Substitutions in an antibody against a DUF1902 protein

The surface this antibody Fv covers is a patch of short strands and adjoining loops on a DUF1902 domain-containing protein from Enterovirga. It mixes hydrophobic side chains with charged ones and exposed backbone. All structures and outcomes here come from computational prediction, and real binding may differ.

Target sequence: MSNPHESSLRAERGSELVEIAGEKVALGYDPDGEVWFVRASSVPGLAATAATRDELLDELPLLIRQALLP

Starting antibody: VH: QVHLVQSGAEVKEPGSSVTVSCKASGGSFSGSSTSWVRQAPGQGLEWMGGISPVFDRITSAQRFQGRVTFTADESTTTVYMDLSSLRSDDTAVYYCARIDLDGLGGSSFRSLAEFESWGQGTLVTVSS VL: EIVMTQSPATLSLSSGERATLSCRASRSVYNFLAWYQQKPGQAPRLLIYDAVFLATGFSARFAGSGSGTEFTLTISSLQSEDSAIYYCQQNLNLFRLTFGQGTKVEIK

This is the structural model for those sequences.
Amino acid sequence: MSNPHESSLRAERGSELVEIAGEKVALGYDPDGEVWFVRASSVPGLAATAATRDELLDELPLLIRQALLP
Amino acid sequence: QVHLVQSGAEVKEPGSSVTVSCKASGGSFSGSSTSWVRQAPGQGLEWMGGISPVFDRITSAQRFQGRVTFTADESTTTVYMDLSSLRSDDTAVYYCARIDLDGLGGSSFRSLAEFESWGQGTLVTVSS
Amino acid sequence: EIVMTQSPATLSLSSGERATLSCRASRSVYNFLAWYQQKPGQAPRLLIYDAVFLATGFSARFAGSGSGTEFTLTISSLQSEDSAIYYCQQNLNLFRLTFGQGTKVEIK
């Protein structure tokens, strides 16, 4: 039988797709560095890391706005 | 279960162009990512690029130098790969490959580019 | 470009033996690593996703492990239907995917 916490293990090893400020952002987690990062997005060149998922999500609206400025 | 059906084999002259189609049945077009992968005879897999409607992105591998174009027709759930300026080393089987990203509206644990569905392949032969 | 290097090129074993296939990335790809199985005349099939998770339709004889730059695919008891070429693939950068060159597994 599969581990009942399999979804949690996949979250730590997988990726999340979120929508922030109208943009699609794929988040990743680096377990060795213990950081969350932007893996991909609809905003070209968007790059960011943070120690926690919530910190990254809190920073993204400003970072997206900055990346879209000419 | 998504089925991908590709257009038939083609024999082309050097310098010409080819279009390979990939029609999907099942799944959501707007919630998918489709890539093209080719395999020359006896060789490994080579990613060519693709279309990600979810990210509003179309990308191609640098080595194709703008010779490849990817387009999509949502009304027919079909994606297209156009390869121009063909040469003999473009002889290969061309695959479309896809992952459905349906259900991703918050936290998700699915891979975003691990391809669960593949077309049957299209042999393109460029005469020498 | 992230270079994926597989070893060995060919793995010839007897039925029932344990097969170990290696994949190395030129930089950390964290856990964003897939394995595919390809039999002659067929399209590749997704075998392992996120480095360690077995895709639907494959036996638990297949196991993926590793993270960062070093990954392993293990077949615990090799069966004749496992003769195929196995490819690893990084998907860290969703817009610049790369494959390893493949490992051919064959039964003596």
């Amino acid at each position: 039988m599969s581990n009942p916490h399999e979804s949690s293990l996949r979250a730590e090893r997988g990726s999340e797709l979120v929508e922030i400020a109208g943009e699609k952002v794929a988040l990743g987690y680096d377990p060795d560095g213990e950081v969350w990062f932007v893996r991909a997005s609809s905003v070209p060149g968007l790059a960011a890391t943070a120690a926690t998922r919530d910190e990254l999500l809190d920073e993204l609206p400003l970072l997206i706005r900055q990346a879209l400025l000419p | 279960q998504v089925h991908l059906v590709q257009s038939g084999a083609e024999v082309k002259e050097p310098g010409s162009s080819v279009t390979v189609s990939c029609k999907a049945s099942g799944g959501s077009f707007s919630g998918s990512s489709t890539s093209w992968v080719r395999q020359a005879p006896g060789q490994g897999l080579e990613w060519m690029g693709g279309i990600s409607p979810v990210f509003d992105r179309i990308t191609s591998a640098q080595r194709f130098q703008g010779r490849v174009t990817f387009t999509a027709d949502e009304s027919t759930t079909t994606v297209y790969m156009d390869l121009s300026s063909l040469r003999s080393d473009d002889t290969a089987v061309y695959y479309c490959a896809r992952i459905d990203l349906d259900g991703l509206g918050g936290s998700s644990f699915r891979s975003l580019a691990e391809f669960e569905s593949w077309g049957q392949g299209t042999l393109v032969t460029v005469s020498s | 470009e992230i270079v994926m290097t597989q070893s060995p090129a060919t793995l010839s074993l007897s039925s029932g033996e344990r097969a170990t296939l290696s994949c190395r990335a030129s930089r950390s790809v964290y856990n964003f690593l897939a394995w595919y199985q390809q039999k002659p005349g067929q399209a590749p099939r997704l075998l392992i996703y996120d480095a360690v998770f077995l895709a639907t339709g494959f036996s638990a004889r297949f196991a993926g492990s590793g993270s960062g730059t070093e990954f392993t695919l293990t077949i615990s008891s090799l069966q004749s239907e496992d003769s195929a070429i196995y490819y690893c693939q990084q998907n860290l950068n969703l817009f610049r995917l790369t494959f390893g060159q493949g490992t051919k597994v064959e039964i003596k």

Antibody residues carry H: for the heavy chain or L: for the light chain, and residues without a prefix belong to the target. Numbering runs sequentially along each chain and follows no antibody scheme.

At the start, H:F55 in CDR-H2 lies across L17, K24, A26, A40 and S41, while H:R57 hydrogen-bonds to the S41 backbone. CDR-H3 reaches R10, A11 and the stretch from S15 to L17. The light chain covers R10, R13, G14, D30, F37, R39 and A40. Each candidate is compared with the baseline, the best design up to that point.

1. The first candidate combines L:F32->D in CDR-L1 with L:Y49->L in the framework. The phenylalanine rests against G14 and R39, and the tyrosine against R10. The pair is predicted to be deleterious, and the antibody can no longer be placed reliably on the target. Aromatic rings make good partners for arginine, so removing two may cost more than a new negative charge can repay. The effect cannot be assigned to either substitution alone.

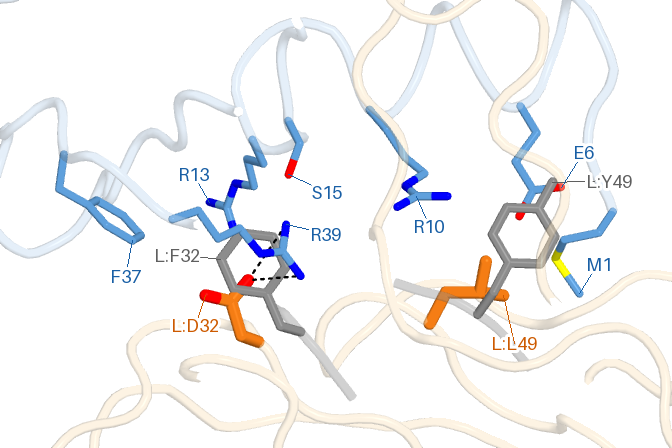
L:F32->D and L:Y49->L with target R10, R13 and R39, showing old side chains in gray, new ones in orange and target residues in blue. Throughout, dashed lines are the polar contacts of just the one model drawn; the description keeps to bonds found in a majority of the models.

2. L:D50->Y replaces a CDR-L2 aspartate that only grazes R13. The calculation finds no clear difference, and the baseline stays. The tyrosine hydrogen-bonds to the R13 backbone and leans on G14, while H:F109 exchanges A11 for E6 and L9. These added contacts bring no evident advantage, and the structure does not show why.

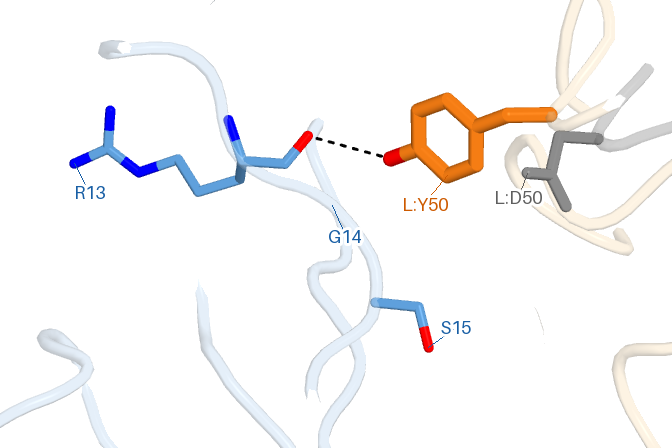
L:D50->Y beside target R13, G14 and S15.

3. Next come H:F55->W and, in CDR-L3, L:F95->N. H:F55 spans the patch from L17 to S41, and L:F95 touches A40 within that patch. The candidate is inferior by the score, and its position on the target is uncertain. Tryptophan may be too bulky for the site, or asparagine too polar to cover an alanine, but the two possibilities cannot be separated.

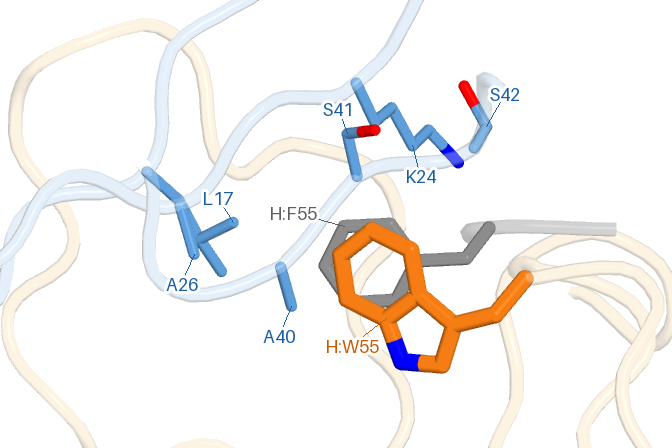
H:F55->W with target L17, K24, A26, A40, S41 and S42.

4. H:F109->L and H:S111->L both fall in CDR-H3. The phenylalanine contacts R10 and A11, whereas the serine has just a glancing contact with R39. Together they are expected to enhance affinity greatly, and both enter the baseline. The binding pose shifts, with H:L109 lying against L17 and forming a backbone-to-backbone hydrogen bond with it, and H:L111 forming another with S15. Between them, H:R110 now bonds to the backbone of R13 and G14, while H:L104 lets go of L17. The loop appears to pair with the edge of the target strand, much as neighboring strands do in a sheet. Any residue has a backbone, so the leucines probably help by favoring this alignment, though their individual shares are unknown.

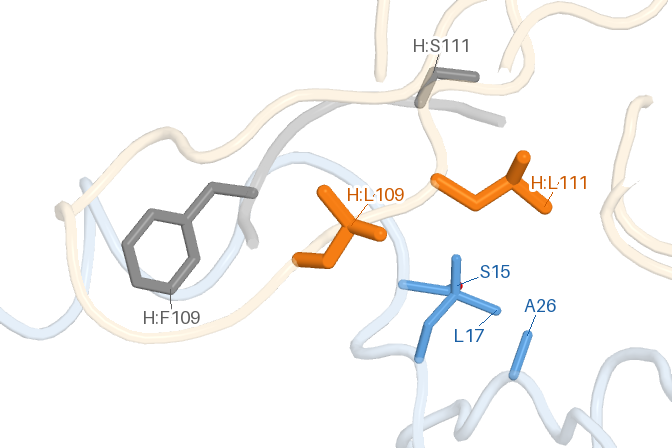
H:F109->L and H:S111->L near target S15, L17 and A26, with the earlier antibody laid onto the new pose.

5. L:N31->K alters a CDR-L1 asparagine that, in the current pose, just brushes P31. The substitution is predicted to be neutral and is not kept. Lysine makes a similarly faint contact with Y29, which suggests that this position lies at the rim and has room for either side chain.

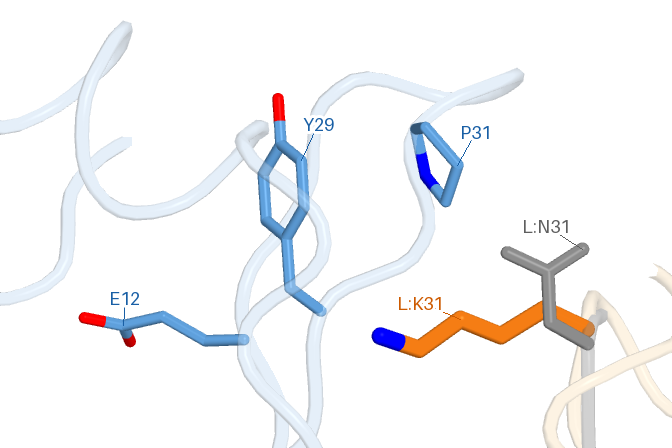
L:N31->K near target E12, Y29 and P31.

6. This candidate introduces two aspartates, H:R57->D and H:L111->D. The arginine bonds to the S41 backbone and touches P44, while the leucine pairs its backbone with that of S15. The modelled interface deteriorates severely, and no dependable binding arrangement emerges. Aspartate cannot reproduce arginine's reach or its hydrogen-bond donors. It is also a poor strand former and costly to shield from water, which could upset the pairing at H:111. Either change, or both, may be responsible.

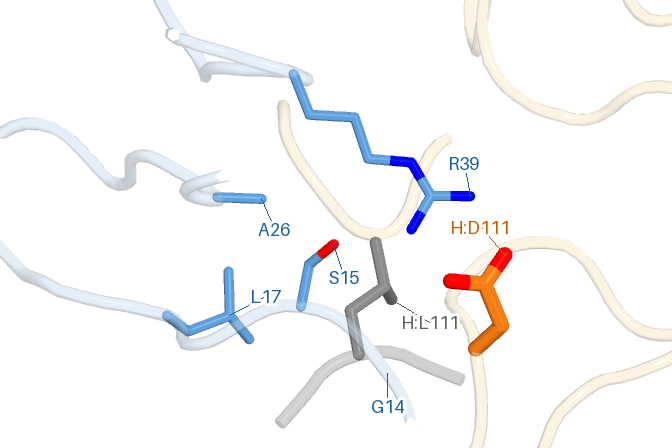
H:L111->D near target S15, L17, A26 and R39, with the variant laid onto the baseline pose.

7. H:R110->Y is tried with H:L111->A. The arginine bonds to the R13 and G14 backbone and lies along S15 and E16, next to the leucine's bond with S15. The calculation disfavors this combination. The pose moves, leaving the tyrosine against L17 and the alanine only faintly in touch with R10. H:L109 loses its backbone bond to L17, and H:E114 switches its salt bridge from R13 to R10. The loop seems to slip out of alignment, perhaps because alanine is too small to hold it, although this pair alone cannot establish that.

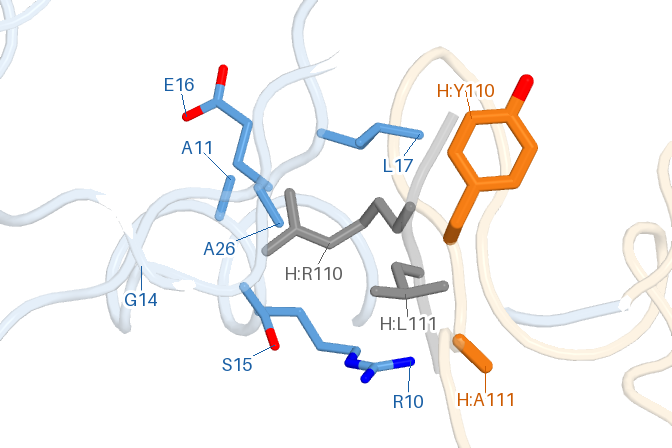
H:R110->Y and H:L111->A with target R10 and the stretch from G14 to L17.

8. H:V54->I lengthens a CDR-H2 side chain that hardly reaches L17 and K24. Predicted affinity is essentially unchanged, so valine remains. Isoleucine does make fuller contact with both residues, but one extra carbon at the edge of the patch is probably too little to matter.

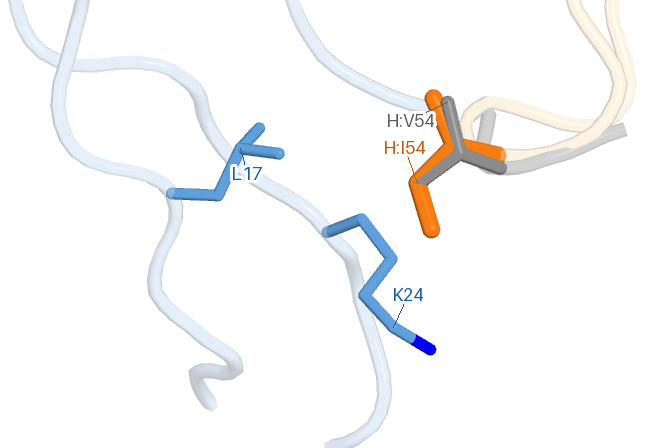
H:V54->I beside target L17 and K24.

9. In CDR-L1, L:Y30->S removes a ring that sits against D30 and F37. The modelled interface improves, and serine joins the two leucines in the baseline. Its hydroxyl hydrogen-bonds to D30, and the neighboring L:N31 settles against P31. A short hydrogen-bond donor plausibly suits this exposed aspartate better than a bulky ring does, and may let the loop come closer. Because the substitution is made alone, the gain can be credited to it.

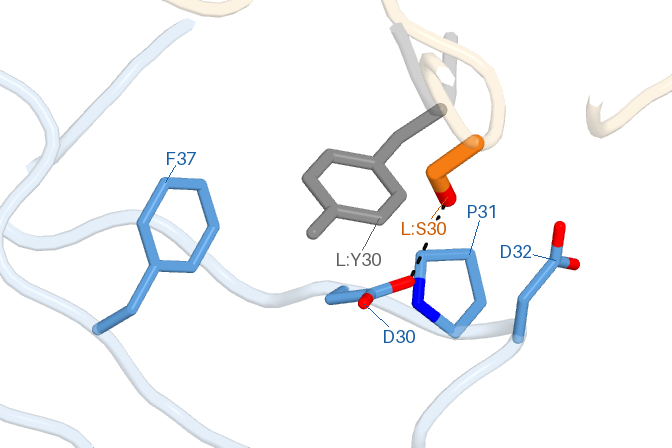
L:Y30->S with target D30, P31, D32 and F37.

10. H:R110->Y returns, now paired with L:N31->K. In this baseline the arginine bonds to the backbone of L9, E12, R13 and G14, forms a salt bridge with E12, and contacts S15 and E16. The asparagine rests on P31. By the score the candidate is about level with the baseline, and neither change is adopted. Tyrosine gives up the polar network but lies along G14, S15 and E16, while lysine keeps P31 and bonds to the E12 backbone. The arginine thus looks replaceable despite its many contacts. This points toward H:L111->A as the problem in candidate 7, though the backgrounds differ and lysine may compensate here.

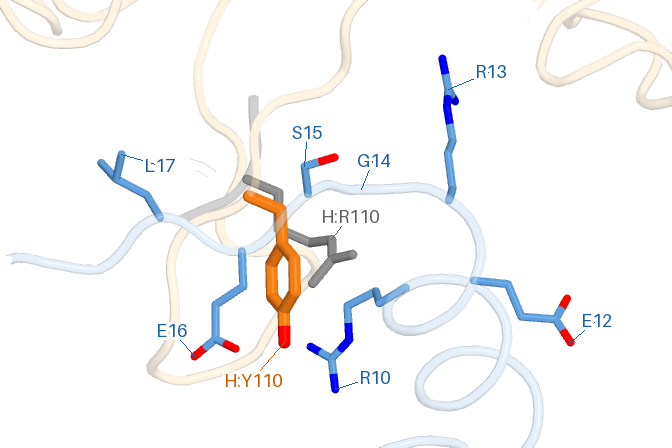
H:R110->Y alongside the target stretch from E12 to L17.

11. H:I99->T in CDR-H3 and L:R96->T in CDR-L3 change two residues with no consistent target contact. The prediction is neutral, and the baseline is retained. Neither threonine engages the target. Elsewhere, H:V54 gains contact with L17 as H:L101 loses it, and H:F55 and L:L94 pick up V25 and R39. These look like small rearrangements with little net effect.

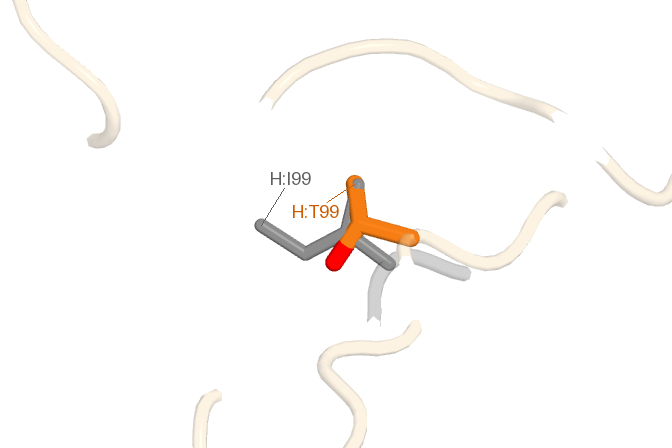
H:I99->T, with no target residue close enough to be drawn.

12. H:L111->P is combined with L:S28->R in CDR-L1. The leucine holds the backbone bond to S15, and the serine is only marginally in contact with D32. This candidate is expected to reduce affinity sharply. The new arginine forms salt bridges with D30 and D32, but the pose shifts and both backbone bonds, to S15 and L17, disappear. Proline lacks an amide hydrogen and restricts backbone shape, making it the likelier cause. Whether L:S28->R would help alone remains open.

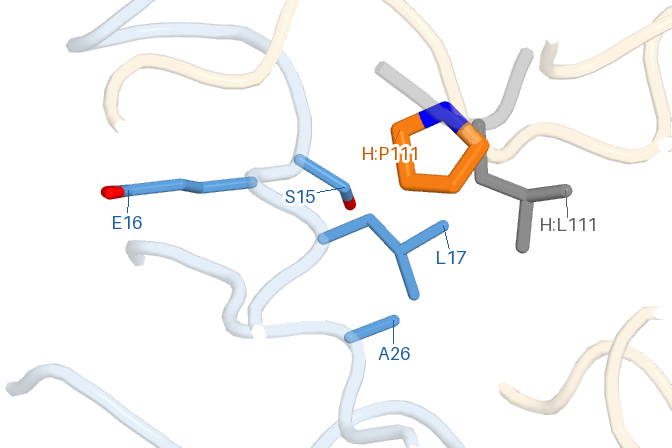
H:L111->P near target S15, E16, L17 and A26.

13. H:S107->G and L:Y49->H are made together. The CDR-H3 serine has no lasting contact with the target, and the framework tyrosine now lies against R13. The calculation favors neither design, so the baseline stands. Glycine also stays clear of the target, while histidine keeps the R13 contact and adds a hydrogen bond. H:R110 loses its contacts with L9 and S15. A smaller ring appears able to do the tyrosine's job.

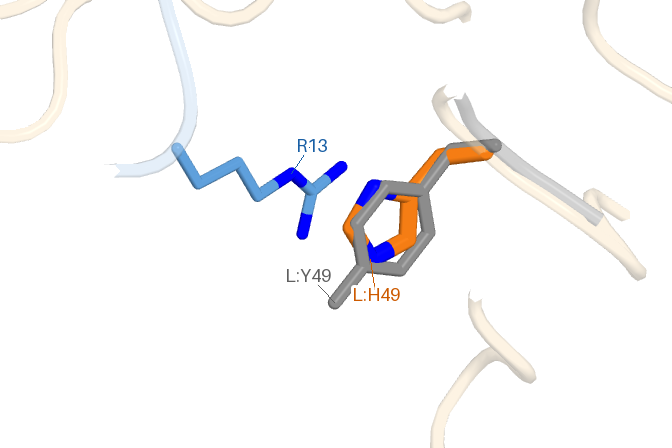
L:Y49->H beside target R13.

14. L:Y49->S changes the same tyrosine, the one resting on R13, with no accompanying substitution. It is predicted to be deleterious. Serine hydrogen-bonds to R13 but no longer provides a surface for it to lie on. H:R110 loses its backbone bonds to L9 and E12, and new contacts from L:D50 to G14 and L:F53 to R13 do not make up the difference. Since histidine is tolerated, a flat ring against this arginine seems to matter more than a hydrogen bond.

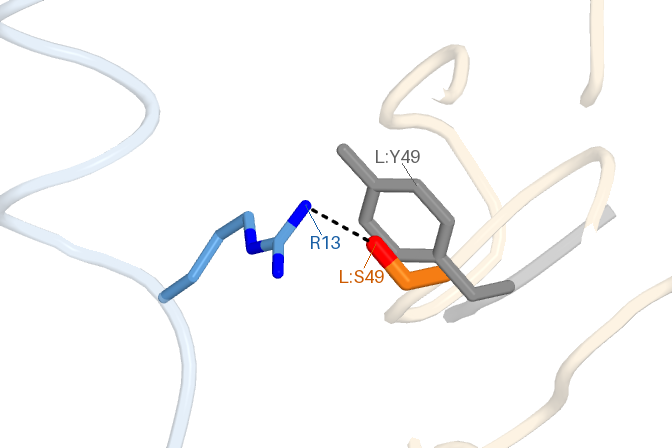
L:Y49->S beside target R13.

15. H:F55->M and L:F95->S replace the two rings that meet over A40, with H:F55 also covering L17, K24, A26, S41 and S42. The result is disfavored by the calculation. Methionine retains only S41, serine has no stable contact, and H:R110 again loses its bonds to L9 and E12. Uncovering this largely hydrophobic patch is a likely explanation. As in candidate 3, both rings change at once, so neither is shown to be essential by itself.

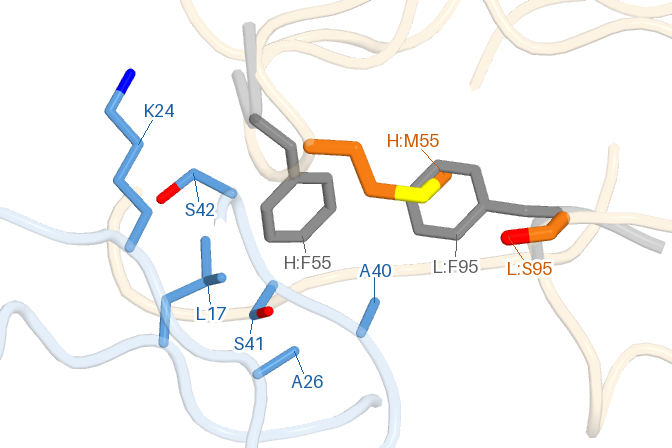
H:F55->M and L:F95->S with target L17, K24, A26, A40, S41 and S42.

The best design overall is candidate 9, which carries H:F109->L, H:S111->L and L:Y30->S. It is far superior to the starting antibody by the score, and its interface is predicted with confidence.

Final antibody: VH: QVHLVQSGAEVKEPGSSVTVSCKASGGSFSGSSTSWVRQAPGQGLEWMGGISPVFDRITSAQRFQGRVTFTADESTTTVYMDLSSLRSDDTAVYYCARIDLDGLGGSSLRLLAEFESWGQGTLVTVSS VL: EIVMTQSPATLSLSSGERATLSCRASRSVSNFLAWYQQKPGQAPRLLIYDAVFLATGFSARFAGSGSGTEFTLTISSLQSEDSAIYYCQQNLNLFRLTFGQGTKVEIK

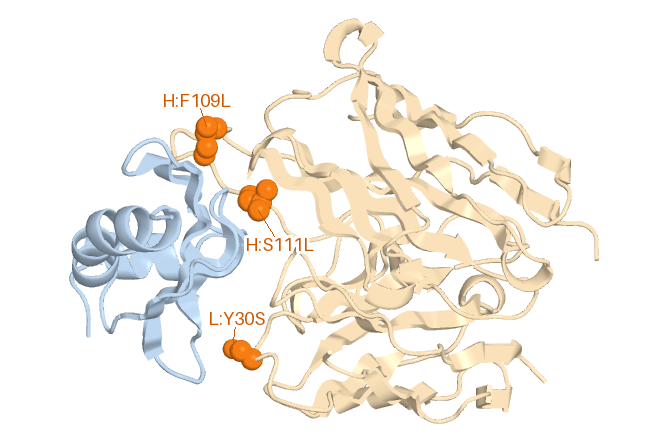
The whole final complex, with the target in pale blue, the antibody in pale orange and side chains that differ from the start as orange spheres.

Above all, the predictions favor a CDR-H3 that pairs its backbone with S15 and L17, supported here by leucines at H:109 and H:111. They also favor phenylalanines at H:55 and L:95 over the patch around A40, a small hydrogen-bond donor at L:30 facing D30, and a ring at L:49 against R13, which also forms salt bridges with H:E114 and H:E116. H:R57 on the S41 backbone and L:F32 against F37 and R39 are worth keeping, though neither is tested alone. The same caution applies to L:N91, which bonds to R39 and is never varied. There appears to be more freedom at H:54, H:110 and L:31.

The calculations argue against serine at L:49, against replacing both phenylalanines over A40, and against the combinations that put aspartate, alanine or proline at H:111. Extra contacts at the rim bring little predicted benefit, and new salt bridges there do not rescue a design that loses the central backbone pairing.